# Designing a nanobody against ribosomal protein eL30

The target is large ribosomal subunit protein eL30 from Ascaridoidea.

Target sequence: MVMSESSLFLFLLRFQKKSAENINARLAMVMKSGKYCLGYKQTLKTLRAGKARLVIIANNTPPLRKSEIEYYAMLAKAGVHHYNGNNIELGTACGKLFRVCTMSIIDPGDSDIIRSMPSESA

Starting nanobody, numbered sequentially rather than by an antibody scheme: QVQLQESGGGLEQPGGSLRLSCATSGVIDSILLVGWYRQAPGKQRELVATFFSSGNQLYADFVEGRFTISRDNAKNTVYLQMNGLRPEDTAVYYCHAAADSGYGDPRNNYWGQGTQVTVSS

This is the structural model for those sequences.
């Protein structure tokens, strides 16, 4: 059976989307083998110190706080990922029993989370 | 206050199936998630699966599609269907719920008593 070029393109796009939805597994690997900080204050601190390589922002983060983190990430040339879940979902994905509205990744360890991200504003 | 009543553990053969149940009661409108953790002897408690109030679900990587979490809102019950059981799945399985108190207090996390799942090699 031969797929049309349009069907193959849509099929490949679905594979790419499915791979991007594996963010939670990559986060779990960072928590296991990497270096990170959780929370708004610590995230800002790592951005100001130039230690953060990627920041992750939960989808229910207050807009002013989100904008501030985005601004400092741009200055520090750190990537930004807008997590497709709220702060309880992000906290749970990090293996925690508490909410995480923002977090920074300093060292991804064995995770490919930084390599797997599309080009982010920096 | 949230109360958790869990059941469904037991002994199974490799490749077998079990269904765990976790019924929630109390202040149900404040529940943000219900899910499952497990702890094998000498190991740390680890997440298995969670059903969020948003309808989103999260599975640990080691589940590898073998387990399915589901929710029956009419019964205020969350299920963990465990298929393709392996000896490595042997552990005490704990139902977990988180409820909104606004402050992330550890007492906003509720745990069941645990149910033993044993998969003989």
């Amino acid at each position: 059976m031969v797929m049309s070029e349009s069907s193959l393109f849509l099929f490949l796009l679905r594979f790419q989307k499915k791979s991007a939805e594996n963010i939670n597994a990559r986060l779990a690997m960072v928590m296991k083998s990497g270096k990170y900080c959780l929370g708004y204050k610590q995230t800002l601190k790592t951005l100001r110190a130039g230690k953060a390589r990627l920041v992750i922002i939960a989808n229910n983060t207050p807009p002013l706080r989100k904008s501030e983190i985005e601004y400092y990430a741009m200055l520090a040339k750190a990537g930004v990922h807008h997590y497709n879940g709220n702060n309880i979902e992000l906290g749970t994905a990090c293996g925690k029993l508490f909410r995480v509205c923002t977090m920074s990744i300093i060292d991804p360890g064995d995770s490919d989370i930084i390599r797997s991200m599309p080009s982010e504003s920096a | 206050q949230v109360q958790l009543q869990e059941s469904g553990g037991g002994l199974e053969q490799p490749g077998g199936s079990l269904r765990l149940s976790c019924a929630t009661s109390g202040v149900i409108d404040s529940i943000l998630l219900v899910g499952w953790y497990r702890q094998a002897p000498g190991k740390q408690r680890e997440l298995v699966a969670t059903f969020f109030s948003s309808g989103n679900q999260l599975y640990a990587d080691f589940v590898e599609g073998r387990f399915t979490i589901s929710r029956d809102n009419a019964k205020n019950t969350v299920y963990l269907q465990m298929n393709g059981l392996r000896p490595e799945d042997t552990a005490v399985y704990y139902c977990h719920a988180a409820a909104d108190s606004g402050y992330g207090d550890p007492r906003n996390n509720y745990w069941g008593q645990g149910t033993q799942v044993t998969v003989s090699s």

All structures and binding effects described here are computed predictions, not measurements.

Candidate 1. Leu33Glu/Thr50Ile/Phe52Ile alters the starting design, where Leu33 rests against target Ile88, Thr50 grazes target Thr92, and Phe52 covers target Glu89 and Thr92. In simulations of the complex, this variant is predicted to bind far less favorably than the start, which remains the current lead. The binder docks differently: Glu33 forms a salt bridge with target Lys96, while Ile50 and Ile52 meet target Phe98 and Leu38, respectively. These contacts apparently cannot replace the original packing on the target's helix.

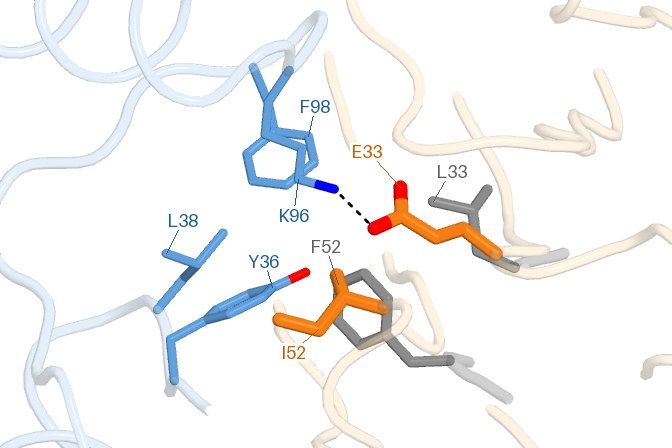
Phe52Ile and Leu33Glu are overlaid in the variant's pose, with old side chains gray, new ones orange, and target Tyr36, Leu38, Lys96 and Phe98 blue. In every panel, a dashed line is a polar contact in that particular model; the text follows the consensus of the predictions, so the two can differ.

Candidate 2. Leu33Gly/Leu58Met/Gly104Ala changes the leucine on target Ile88, the leucine against target Asn24, Thr92 and Ala93, and a glycine that brushes target Arg99. According to the structural model, predicted binding decreases sharply, and the mutations are dropped. No reliable pose emerges, so lost hydrophobic contact at binder position 33 is only one possible cause.

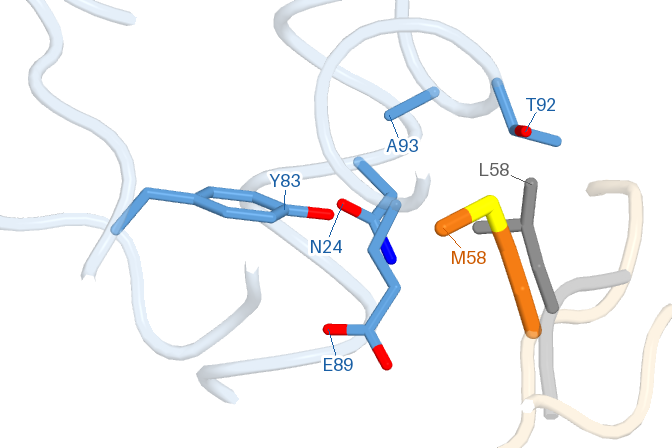
Leu58Met is shown with target Asn24, Tyr83, Glu89, Thr92 and Ala93.

Candidate 3. Leu32Glu/Thr50Tyr/Gly102Asp affects peripheral binder residues: Leu32 just reaches target Arg99, Thr50 just reaches target Thr92, and Gly102 has no lasting contact. Swapping these in is predicted to leave a much weaker binder, so the current lead stands. The model cannot place the variant with confidence. Tyrosine may be too bulky here, but the sparse original contacts do not explain the loss.

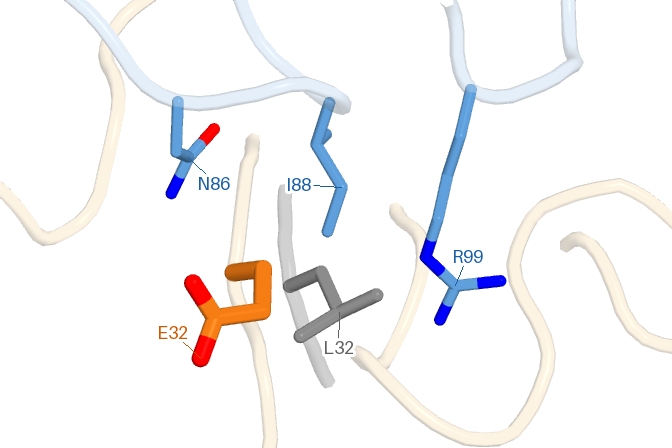
Leu32Glu is shown with target Asn86, Ile88 and Arg99.

Candidate 4. Leu32Asp/Phe52His/His96Met replaces the leucine near target Arg99, the ring on target Glu89 and Thr92, and the histidine against target Leu97. Carrying these mutations, the binder is greatly impaired in predicted binding, and they are discarded. Its placement is uncertain. The smaller, more polar histidine at position 52 may cover the helix poorly, though any of the three could be responsible.

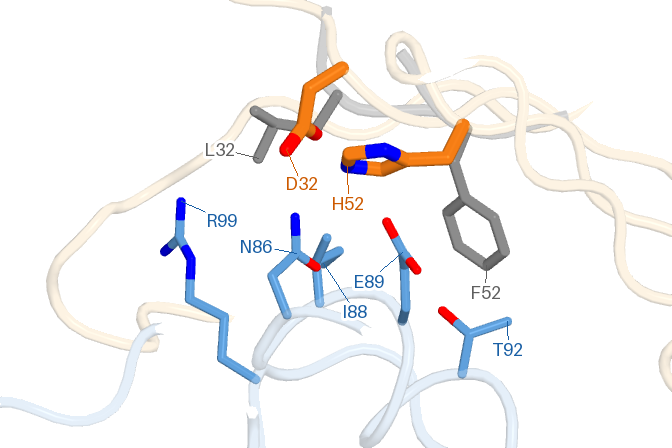
Phe52His and Leu32Asp are overlaid on the earlier pose with target Asn86, Ile88, Glu89, Thr92 and Arg99.

Candidate 5. Pro106Arg/Arg107Tyr changes two residues in CDR3, the binder's third binding loop, neither in steady contact with the target. In simulations, the variant is predicted to bind more favorably, and it becomes the current lead. The pose shifts, with Tyr107 lying across target Leu97, Phe98 and Arg99. That arginine also brushes binder Arg106, packs against binder Asp105, and hydrogen-bonds to the binder backbone at Gly104 and Asp105. The ring plausibly supplies a broad packing surface, while removing proline may let the loop settle.

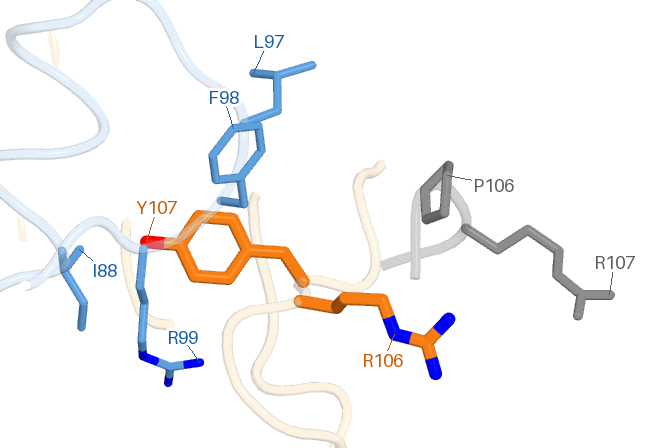
Arg107Tyr and Pro106Arg are overlaid in the variant's pose with target Ile88, Leu97, Phe98 and Arg99.

Candidate 6. Leu33Phe/Tyr107Pro enlarges a residue that now skims target Ile88 and Thr92, and replaces the tyrosine on target Leu97, Phe98 and Arg99. According to the model, predicted binding falls steeply, and neither mutation is kept. There is no dependable pose to inspect. Proline may sacrifice packing and distort CDR3, and phenylalanine may crowd the helix.

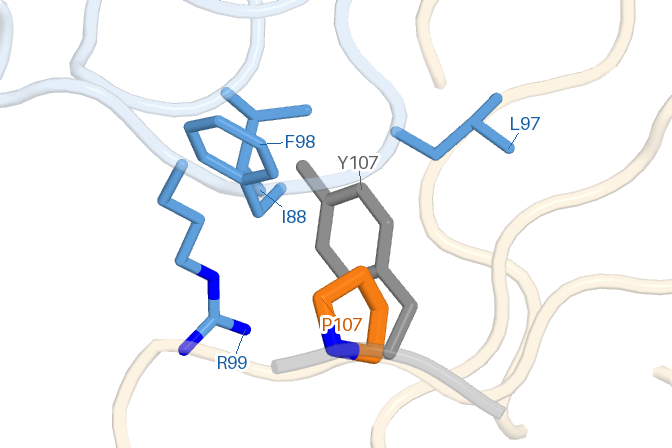
Tyr107Pro is shown with target Ile88, Leu97, Phe98 and Arg99.

Candidate 7. Gly104Pro/Tyr107Leu replaces the same tyrosine and the glycine whose backbone hydrogen-bonds to target Arg99. The swap is expected to leave about an equally good binder, and the current lead stays. Leu107 still contacts target Phe98 and Arg99, and binder Asn109 gains packing on target Leu97. Pro104 has no steady contact, and binder Asp105 loses its packing. A sizeable aliphatic side chain can apparently stand in for the ring, at least alongside Pro104.

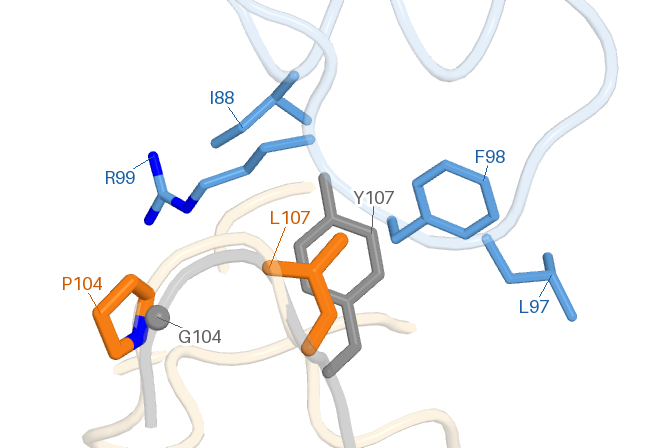
Tyr107Leu and Gly104Pro are shown with target Ile88, Leu97, Phe98 and Arg99.

Candidate 8. Phe52Met/His96Leu replaces two rings, the first now on target Ile88, Glu89 and Thr92, the second on target Leu97. With this pair, the binder is severely impaired in computed binding, so it is set aside. No convincing pose is found. Both replacements are hydrophobic, suggesting that shape or polar character matters at one or both sites.

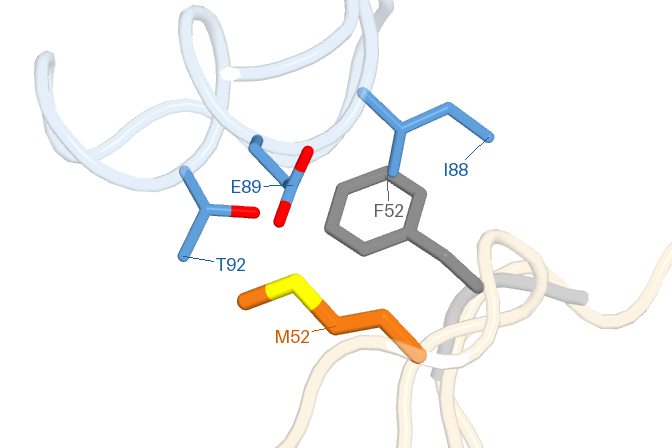
Phe52Met is shown with target Ile88, Glu89 and Thr92.

Candidate 9. Phe52Val/Leu58Val/Gly104Asp shortens two side chains that together cover target Ile88, Glu89, Thr92 and Ala93, and replaces the glycine bonded to target Arg99. The simulated variant is predicted to bind far less favorably than the current lead and goes no further. Its binding geometry is unresolved, but the short, branched valines may fail to reach the helix.

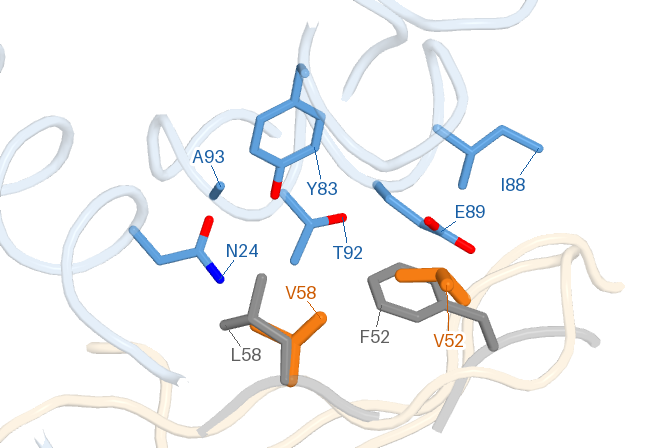
Leu58Val and Phe52Val are overlaid on the earlier pose with target Asn24, Tyr83, Ile88, Glu89, Thr92 and Ala93.

Candidate 10. Ala98Gly/Ala99Arg/Gly104Pro changes two binder alanines without stable target contacts, plus the glycine bonded to target Arg99. According to the structural model, predicted binding increases, making this the current lead. Binder Gly98 and Arg99 make no steady contact, and Pro104 only grazes target Arg99. That target arginine gains hydrogen bonds to the backbones of binder Tyr103 and Arg106, and binder Asn109 settles against target Leu97, while binder Thr50 and Asp105 lose packing. The benefit is probably indirect, with relocated flexibility reshaping CDR3, and no single mutation can be credited.

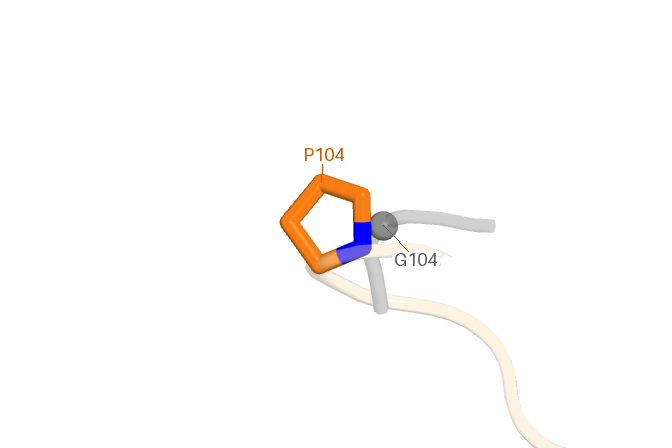
Gly104Pro is shown, with no target residue close enough to draw.

Candidate 11. Pro104Gly/Tyr107Arg restores two starting residues, replacing the proline beside target Arg99 and the tyrosine across target Leu97, Phe98 and Arg99. This exchange is predicted to leave a far weaker binder and is not adopted. Gly104 regains its hydrogen bond as binder Tyr103 loses its own. Arg107 hydrogen-bonds to the backbone of target Lys96 and Leu97 and lies against target Leu97 and Phe98. New hydrogen bonds need not pay off: partly burying a positive charge near target Lys96 and Arg99 may cost more than they return.

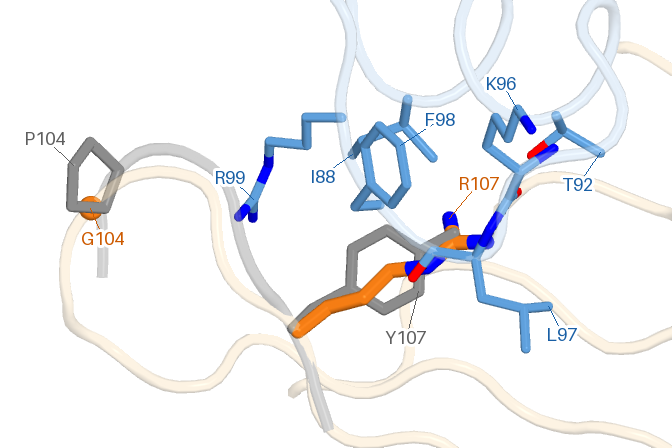
Tyr107Arg and Pro104Gly are shown with target Ile88, Thr92, Lys96, Leu97, Phe98 and Arg99.

Candidate 12. Leu32Trp/Asp100Trp/Asn109Phe replaces a leucine now on target Ile88, the aspartate salt-bridged to target Arg99, and the asparagine that touches target Leu97 and bonds to its backbone. Carrying these aromatics, the binder is greatly impaired in modelled binding, and the current lead holds. No pose can be trusted. The new side chains cannot reproduce those two polar interactions, and their bulk may add crowding.

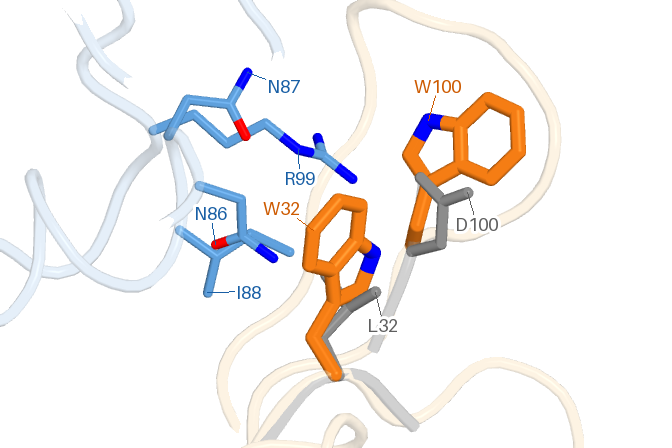
Leu32Trp and Asp100Trp are overlaid on the earlier pose with target Asn86, Asn87, Ile88 and Arg99.

Candidate 13. Leu33Asp/Phe52Trp/Tyr103Leu changes the leucine skimming target Ile88 and Thr92, the ring covering those residues and target Glu89, and a tyrosine whose backbone bonds to target Arg99. In simulations, the variant shows much less favorable computed binding and is dropped. With no well-defined pose, a charge beside hydrophobic target Ile88 and an oversized ring are both plausible causes.

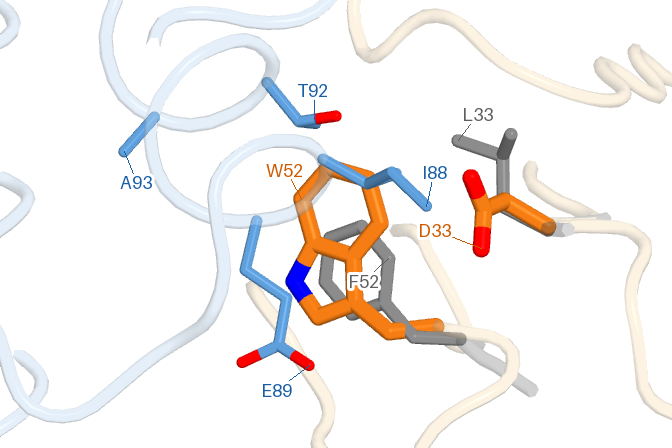
Phe52Trp and Leu33Asp are overlaid on the earlier pose with target Ile88, Glu89, Thr92 and Ala93.

Candidate 14. Phe52Tyr/His96Leu/Asn109Phe adds a hydroxyl to the ring on target Ile88, Glu89 and Thr92, and replaces two partners of target Leu97. The model predicts a large decrease in binding, so the current lead remains. In a shifted pose, Tyr52 contacts target Glu89 and hydrogen-bonds to target Thr92 and the backbone of target Ala93. Phe109 meets target Ile88, Thr92 and Leu97, while Leu96 scarcely reaches the last. Binder Asp61 gains a salt bridge to target Lys32, but binder Ser54 and Asn56 lose their hydrogen bonds to target Glu89, which may help outweigh the gains.

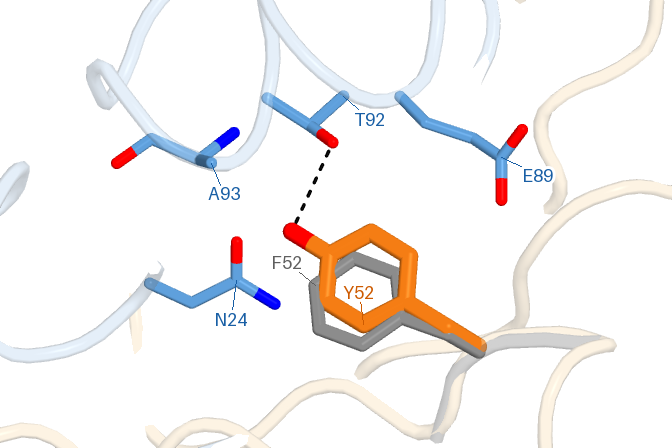
Phe52Tyr is overlaid in the variant's pose with target Asn24, Glu89, Thr92 and Ala93.

Candidate 15. Leu33Ile/Tyr107Gln alters the light contact with target Ile88 and Thr92 and the ring across target Leu97, Phe98 and Arg99. Swapping in this pair is expected to leave a much weaker binder, and it is rejected. The pose shifts and Ile33 packs more fully, but Gln107 finds no steady partner. Binder Tyr103 and Asp105 lose their backbone bonds to target Arg99, and binder Leu58 leaves target Ala93. Polar glutamine probably anchors CDR3 less well than tyrosine or leucine.

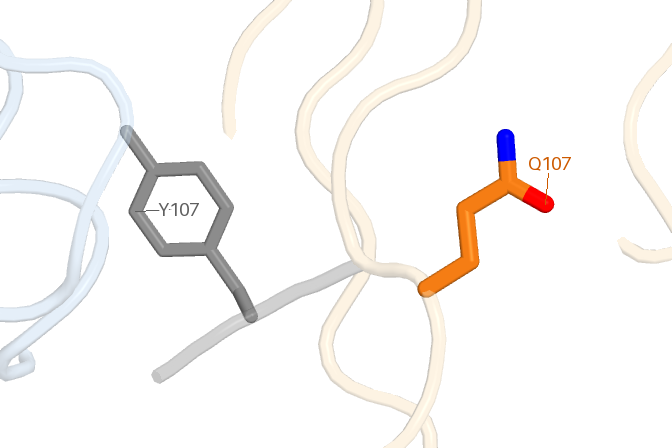
Tyr107Gln is overlaid in the variant's pose, with no target residue close enough to draw.

Candidate 16. Gln57Arg/Tyr103Glu changes a glutamine with no persistent contact and a tyrosine that engages target Arg99 through its backbone. Carrying both, the binder is essentially unchanged in predicted binding, and the current lead is retained. Arg57 makes no steady contact and Glu103 preserves the backbone bond, suggesting that neither side chain matters much to the interface.

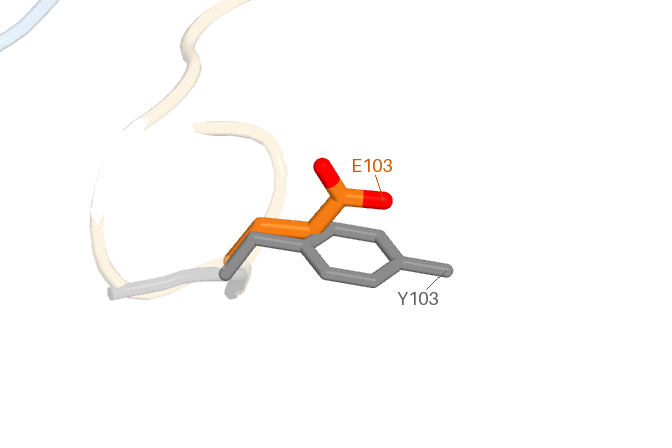
Tyr103Glu is shown, with no target residue close enough to draw.

The best design overall is candidate 10, which carries Ala98Gly/Ala99Arg/Gly104Pro/Pro106Arg/Arg107Tyr relative to the start. It is predicted to bind far better than the starting nanobody, with a confidently modelled interface.

Final sequence: QVQLQESGGGLEQPGGSLRLSCATSGVIDSILLVGWYRQAPGKQRELVATFFSSGNQLYADFVEGRFTISRDNAKNTVYLQMNGLRPEDTAVYYCHAGRDSGYPDRYNNYWGQGTQVTVSS

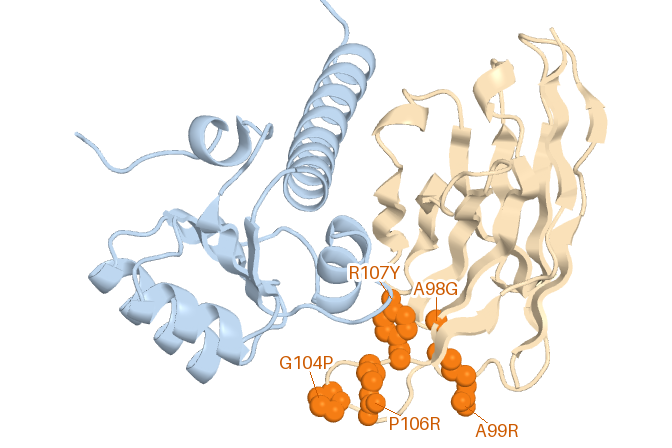
The final complex shows the target in pale blue, the binder in pale orange, and side chains that differ from the start as orange spheres.

The predictions favor a binder that holds two neighboring target surfaces. On the helix bearing target Ile88, Glu89, Thr92 and Ala93, they favor hydrophobic cover from binder Leu32, Phe52 and Leu58, with Leu33 alongside and the small polar Ser54 and Asn56 bonding to target Glu89. Every candidate that replaces binder Leu32, Leu33, Phe52 or Leu58 fares much worse, although always with other mutations present.

On the loop bearing target Leu97, Phe98 and Arg99, the predictions favor an aromatic or sizeable aliphatic side chain at binder position 107. Binder His96 and Asn109 meet target Leu97, while acidic Asp100 and a suitably shaped CDR3 backbone hold target Arg99. Binder positions 57 and 103 appear tolerant. With the same caution about combined mutations, the predictions argue against arginine, glutamine or proline at binder position 107, acids at 32 or 33, and trading established polar contacts for aromatic bulk.